Nanobody mutations on a phytanoyl-CoA dioxygenase family protein, one candidate at a time

The surface covered by our binder, a nanobody, had two characters: a helix studded with positive charge, and beside it a greasier stretch of loops and strand edges. It belonged to a phytanoyl-CoA dioxygenase family protein from Phenylobacterium. Everything said here about structure and binding was computed, not measured, and whether any of these designs really binds is unknown.

Target sequence: MAAQCSFSAPDGLSRPRLLWSLPAILWHTDVPRAPQAGCPGVQVFTFLSPVGPGAGGTLVAAGSHRLLNDEGELRSKAIKARLRALPPFARLMDPAHPDRPAAPGPLGEADGVPIEVVELTGAPGDLLLMDMRALHTAAPNASAAPRLMMTWRFLGEG
Starting nanobody: QVQLVESGGGLVQAGGSLRLSCAASGRTSSISLMGWFRQAPGKEREFVAVVLVANDDEDYAHSVKGRFTISRDNAKNTVYLQMNSLKPEDTAVYYCAVSLGHPHIDNIQYWGQGTQVTVSS

Structure prediction before any mutation:
């Protein structure tokens, strides 16, 4: 069992107000180097502070895990390259794409799987469970308060 | 606390190359992201390149993609920026940066002192 604490401070003391935007970079997975077919494990998020919309909660491309049922030694970089070839993710990961969404929400289908960007929000003590194959990224904190979250990874037997 | 020491900046002709290095020391166990930002005179500091510590994923600003390469050595506390095909608009102070925990370019906790890169035409 591995645990990781994460912290995001609000921007605004050392530069002009941070504007929230949907990230185009650092979409990734935390799948182990030699993933098995099926779910390799779960990542659990909990909130240590209130995290509302735009407050730095993790963004998840919901449904992306359903595209990654392949066996093999896939790394996040290779998975990202594979998904980038599919239209919803091509739009998401190209900041110059004319049809790129500005906010969380539906991205369309990839190989018959609906894909949607979901922002993780919650109250202190809430728990969120995510398939470790789900593509996700950190988001800016455009709120006035620090964002405090913890994450744990519970690996399956391999 | 983390300390960051950059090196490798200098004066170079357009079309030339430079390699920047940044060594991290101190309490480095929580470093989740290492990267490079730059600030040109009269402009805001901007993202250049980053690498995630957990999986070595990397990403770049569009203005440098294909010309710059970020890398991290196997010892895990040093990050490099190979800058090829340099242009006068790449002239800036380049800063090493790290995030602890939350791996986002808007969540940098420690910055280096910066190293000047000047590209002459």

Numbering runs sequentially along each chain. On the target, the charged helix offered Ser76, Lys77, Lys80 and Arg84. The neighbouring loop ran from Ile25 through Asp30, and further over lay Phe7, Ser8, Ala138 and Arg147. In the starting model, the binder's second loop (CDR2) faced the helix with Asp57, Glu58 and Asp59, while its Leu52 sat on target Leu26 and His28. The third loop (CDR3), including His102, His104 and Ile105, covered the greasier side. Each candidate was compared with the template, meaning the best design so far.

1. The first candidate carried Glu58Asp/His102Leu, one mutation in CDR2 and one in CDR3. It was expected to be a stronger binder than the starting design, and became the template. Asp58 kept the salt bridge to target Lys77, and its backbone added a hydrogen bond to Lys80. Leu102 stayed against Ser8 and Ala138 but gave up His102's hydrogen bonds to Arg147 and the backbone of Ala139. Leucine's greasy side chain may simply have suited Ala138, though the pair cannot be separated.

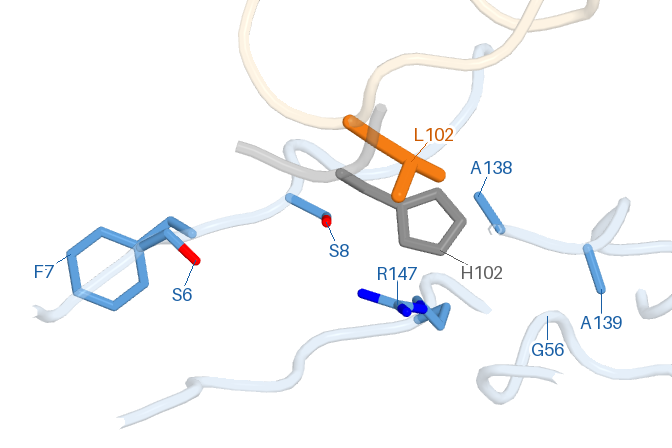
Close-up of His102Leu, with the old side chain in gray, the new one in orange and target residues, including Ser8, Ala138 and Arg147, in blue. In every panel, a dashed line is a polar contact in that particular model; the text goes by what most predictions agree on, which may be fewer bonds.

2. Next came Asp59Ile, in CDR2. This mutation was predicted to be very harmful, so the template stayed. Asp59 had rested on target Ile25 and Leu26, bonded to the backbone of Leu26, and formed salt bridges with Lys80 and Arg84. With isoleucine, the model no longer settled on a reliable placement. The likely reason is that isoleucine has no charge to offer two basic residues.

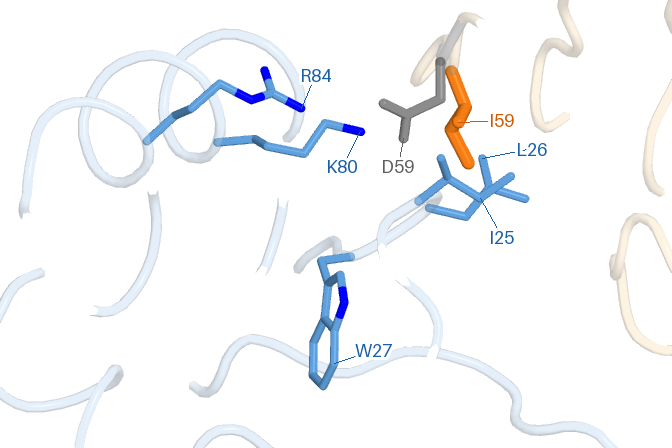
Close-up of Asp59Ile, laid onto the earlier design's pose, near target Ile25, Leu26, Lys80 and Arg84.

3. The third candidate combined Leu52Lys/Asp59Gly, both in CDR2. It came out far behind in the prediction, and the template was kept. Leu52 had covered target Leu26 and His28, and Asp59 had held Lys80 and Arg84. Again no dependable placement emerged, so there were no new contacts to read. Glycine, like isoleucine before it, removed the negative charge at 59, which may have contributed; the share due to Lys52 is unknown.

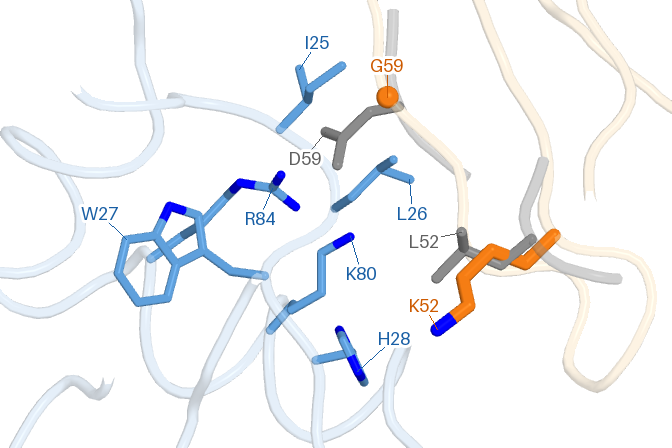
Close-up of Leu52Lys and Asp59Gly, with target Leu26, His28, Lys80 and Arg84 among the residues drawn.

4. Then His104Phe, in CDR3. The candidate was expected to be a much weaker binder, leaving the template unchanged. Yet His104 had rested on target Ala138, and Phe104 did the same. The listed contacts therefore do not explain the drop. Phenylalanine is larger and less polar than histidine, and either property might have been unwelcome there.

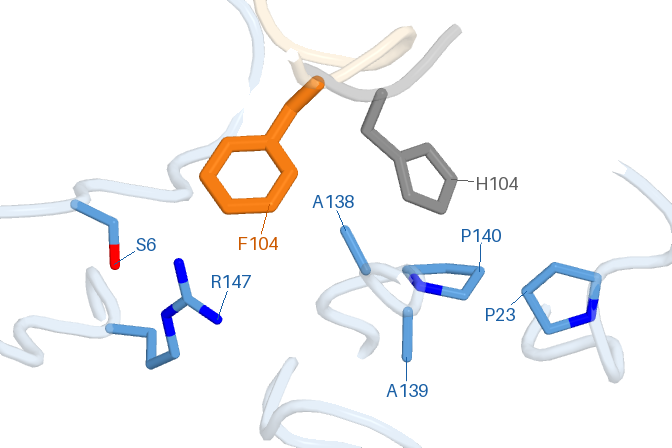
Close-up of His104Phe, with target Ala138, Ala139, Pro140 and Arg147 among the residues drawn.

5. The fifth candidate had Ala54Asn, in CDR2. The mutation was predicted to be helpful, and it was carried into the template. Ala54 had made no steady contact with the target, while Asn54 formed a hydrogen bond with target Asp30. That is plausible chemistry: asparagine brings a polar group to a polar neighbour, and alanine has none to bring.

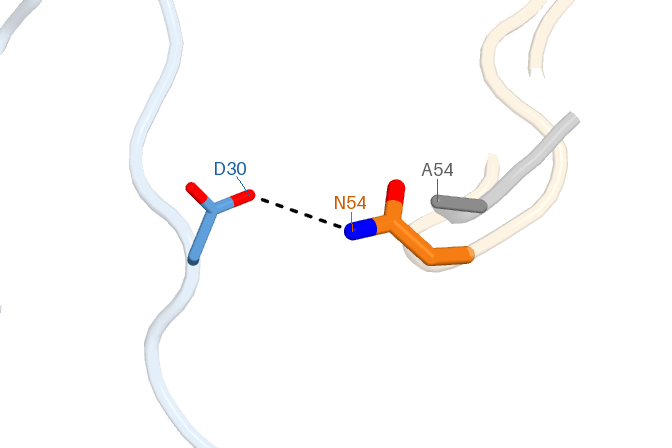
Close-up of Ala54Asn beside target Asp30.

6. Three mutations arrived together in Leu52Ile/His104Ser/Asp106Asn, the first in CDR2 and the others in CDR3. The candidate came out ahead in the prediction and became the template. Ile52 kept Leu52's contacts with target Leu26 and His28. Ser104 lost the hydrogen bond to the backbone of Ala138 and only grazed the surface. Asn106 settled against Leu18 and Pro140, where Asp106 had made just a glancing contact with Pro140; a neutral side chain may sit there more easily than a charged one. Elsewhere, binder Leu33 reached Leu26, and Asn107 bonded to the backbone of Phe7. No single mutation can claim the gain.

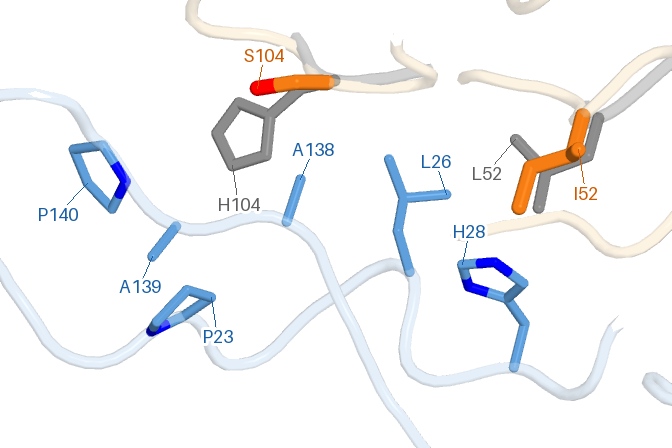
Close-up of Leu52Ile and His104Ser, with target Leu26, His28, Ala138 and Pro140 among the residues drawn.

7. The next candidate held Asn54Phe/Asn55Phe/Asp59Ser, all in CDR2. It was expected to be a far weaker binder, and the template stood. Phe54 found no steady contact. Phe55 lay on target His28 and Asp30, but Asn55's hydrogen bond to the backbone of Thr29 and its contact with Ser76 were gone. Ser59 kept its hold on Ile25 and Leu26 but lost both salt bridges. Swapping polar and charged groups for rings and a neutral serine probably suited this polar, basic area poorly, though the three effects remain tangled.

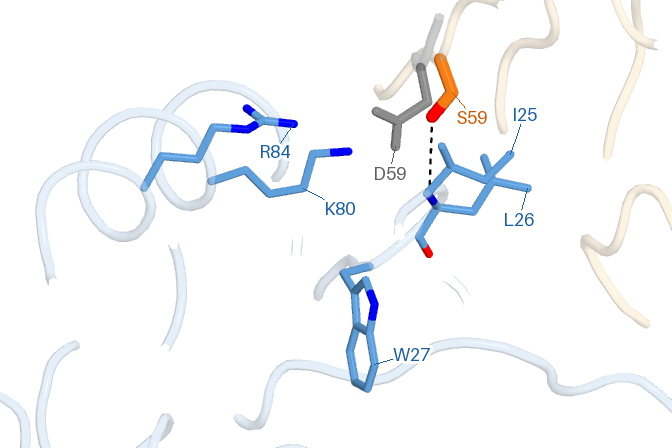
Close-up of Asp59Ser, with target Ile25, Leu26, Lys80 and Arg84 among the residues drawn.

8. Pro103Tyr/Asn107Ile followed, both in CDR3. The pair was predicted to be harmful, and the template was retained. Tyr103 gained a firmer contact with target His28. Ile107, however, lost Asn107's hydrogen bond to the backbone of Phe7, as its hydrocarbon side chain cannot form one, and neighbouring Leu102 came away from Ala138. The new aromatic contact apparently did not make up for these losses.

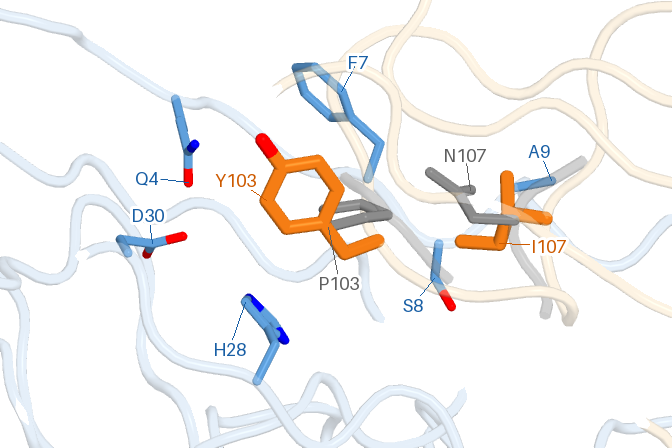
Close-up of Pro103Tyr and Asn107Ile, with target Phe7, Ser8 and His28 among the residues drawn.

9. In CDR2, the ninth candidate paired Ile52Tyr/Asp58Trp. It fell far behind in the prediction, so the template did not change. Ile52 had covered target Leu26 and His28, and Asp58 had paired with Lys77. With both aromatic residues in place, the model gave no trustworthy arrangement. Their bulk may have been too much for this part of the interface, but which one did the damage cannot be told.

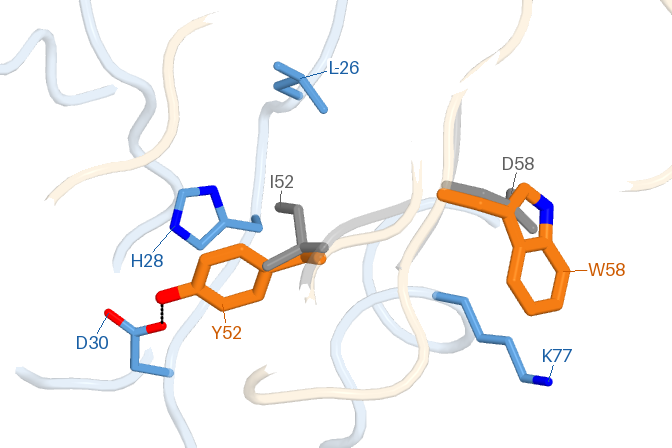
Close-up of Ile52Tyr and Asp58Trp, with target Leu26, His28, Asp30 and Lys77 drawn.

10. Another triple, Asp56Phe/Asp59Glu/Ile105Leu, spanned CDR2 and CDR3. The candidate was expected to be a much weaker binder, and the template remained. Directly at the mutated positions, little was lost: Glu59 kept every contact of Asp59, including both salt bridges, and Leu105 added target Leu26 to Ile25. The losses were next door, where Val50 left Leu26, Asp57 left Lys77, and Asp58 dropped its backbone bond to Lys80. The larger side chains may have disturbed the loop, but the bundle hides which one.

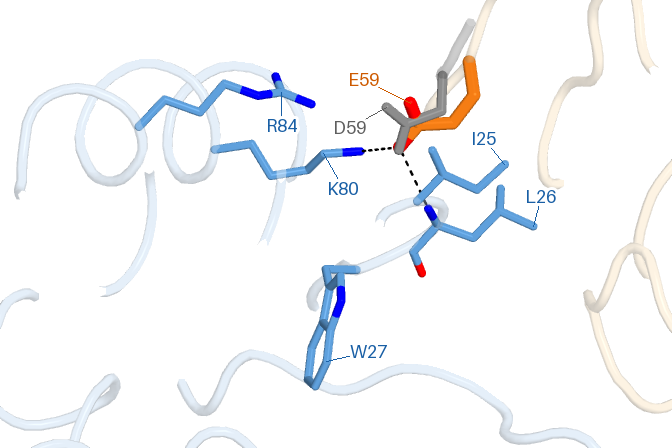
Close-up of Asp59Glu, with target Ile25, Leu26, Lys80 and Arg84 among the residues drawn.

11. Asp59Ile was then tried on the newer template. The mutation was again predicted to be very harmful, and the template was kept. This time the model did place the loop: Ile59 still rested on target Ile25 and Leu26, but the salt bridges to Lys80 and Arg84 and the hydrogen bond to Leu26 had vanished. Greasy contact alone seemingly could not replace the charge.

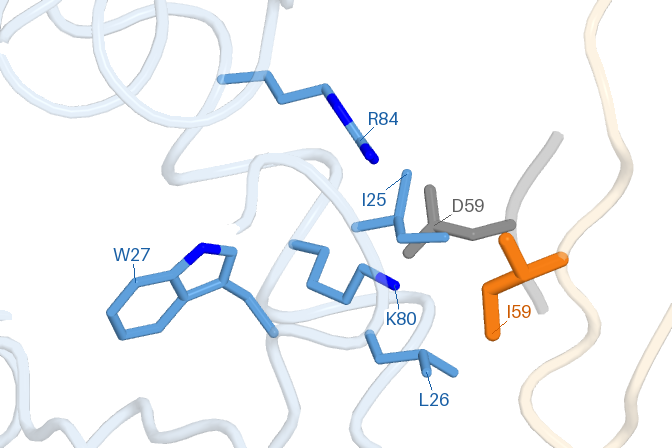
Close-up of Asp59Ile on the later template, with target Ile25, Leu26, Lys80 and Arg84 among the residues drawn.

12. Gly101Leu, in CDR3, was the next mutation. It was predicted to be harmless, about level with the template, which therefore stayed. Gly101 had only brushed target Gln4, whereas Leu101 lay against Phe7. That extra greasy contact brought no predicted benefit, and the contacts do not say why.

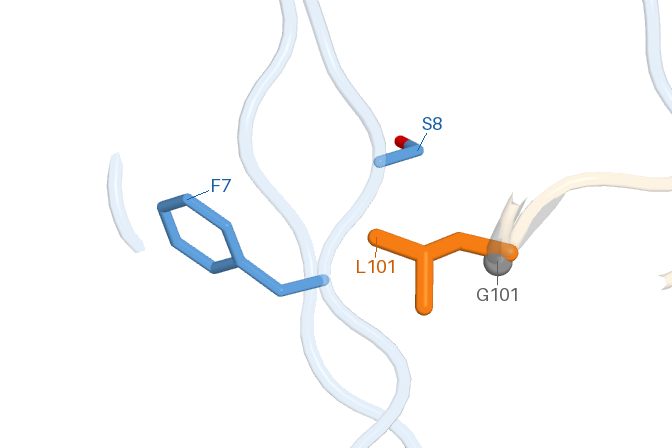
Close-up of Gly101Leu near target Phe7 and Ser8.

13. Ile52Val, in CDR2, came next. Small as the change looks, the candidate was expected to be a far weaker binder, and the template held. Val52 only skimmed target Leu26 and lost His28. Leu33 also drew back from Leu26, and Asn55 lost its contacts with Thr29 and Ser76. Valine is smaller than isoleucine and probably filled the space less well.

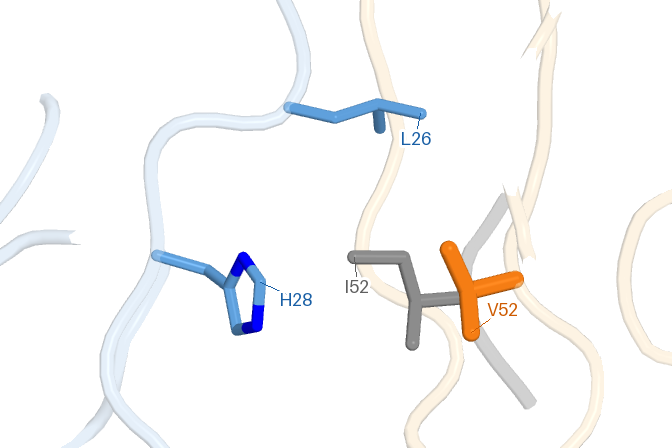
Close-up of Ile52Val near target Leu26 and His28.

14. The following candidate had Ser104Val, in CDR3. It came out far behind in the prediction, leaving the template in place. Val104 actually rested more firmly on target Ala138 than Ser104 had, while Asn107 lost its bond to the backbone of Phe7. Like Phe104 earlier, Val104 was less polar than the residue it replaced, which may be what this spot disfavours.

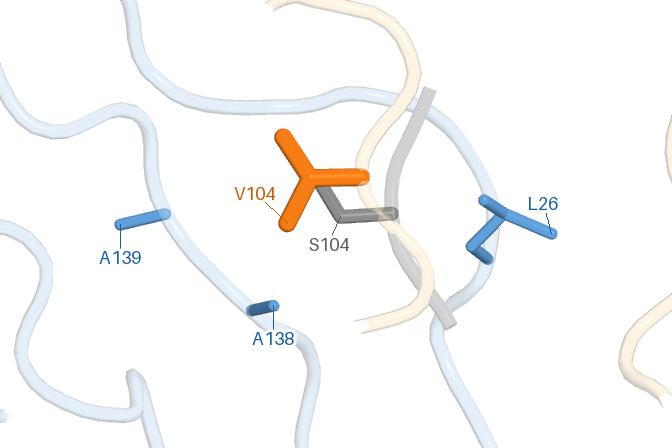
Close-up of Ser104Val near target Leu26, Ala138 and Ala139.

15. Last came Asp58Gly, in CDR2. The mutation was predicted to be harmless, no better than the template, so it was not carried forward. Gly58 lost the salt bridge to target Lys77 but kept its backbone hydrogen bond to Lys80, and Asp57 moved onto Lys80 as well. That may have softened the loss. Asn107's bond to Phe7 disappeared here too, without any predicted penalty.

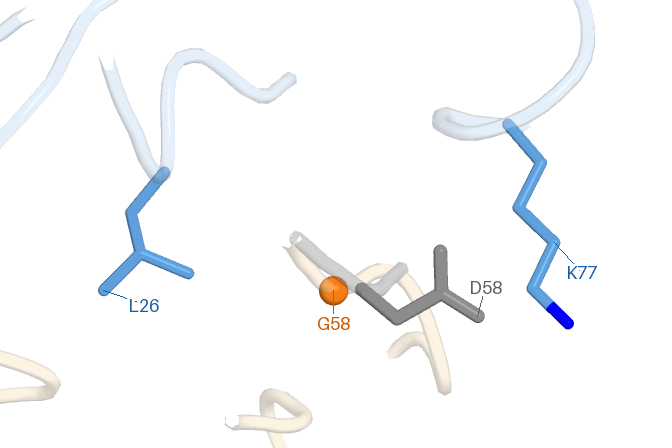
Close-up of Asp58Gly near target Leu26 and Lys77.

The overall best was therefore the sixth candidate, predicted to bind far more strongly than the starting design. It carried Leu52Ile/Ala54Asn/Glu58Asp/His102Leu/His104Ser/Asp106Asn.

Final nanobody: QVQLVESGGGLVQAGGSLRLSCAASGRTSSISLMGWFRQAPGKEREFVAVVIVNNDDDDYAHSVKGRFTISRDNAKNTVYLQMNSLKPEDTAVYYCAVSLGLPSINNIQYWGQGTQVTVSS

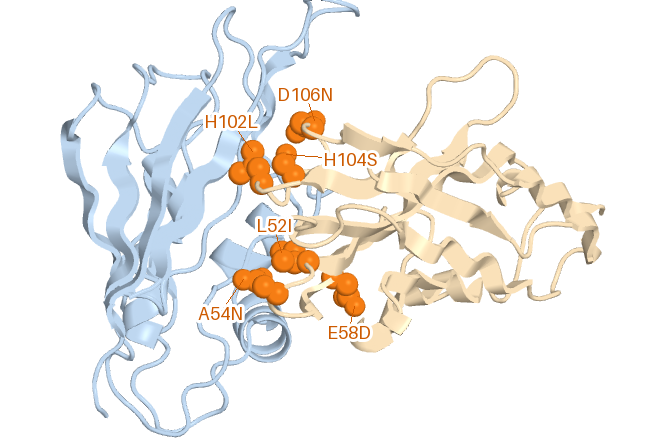
The whole final complex, target in pale blue and binder in pale orange, with side chains that differ from the start shown as orange spheres.

What, then, did this target want, as far as the predictions go? Above all, they favored a negative charge at binder position 59, facing Lys80 and Arg84: isoleucine failed there twice on its own, and glutamate was never tested alone. Position 52 favored a mid-sized greasy side chain over Leu26 and His28. Isoleucine served, valine fell short, and lysine and tyrosine failed in company. Position 54 favored asparagine near Asp30. Position 104 favored a polar residue, since both phenylalanine and valine were costly, even though they touched Ala138. Asparagine at 55 and 107 looked useful, but was replaced only within bundles, and the bond from 107 was once lost at no cost. Leucine at 102 and asparagine at 106 came with winning groups, so their own worth is unproven. Positions 58 and 101 were forgiving, at least of glycine at 58 and leucine at 101. The predictions advise against trading charge for grease beside the basic helix, and against assuming that more contact means tighter binding.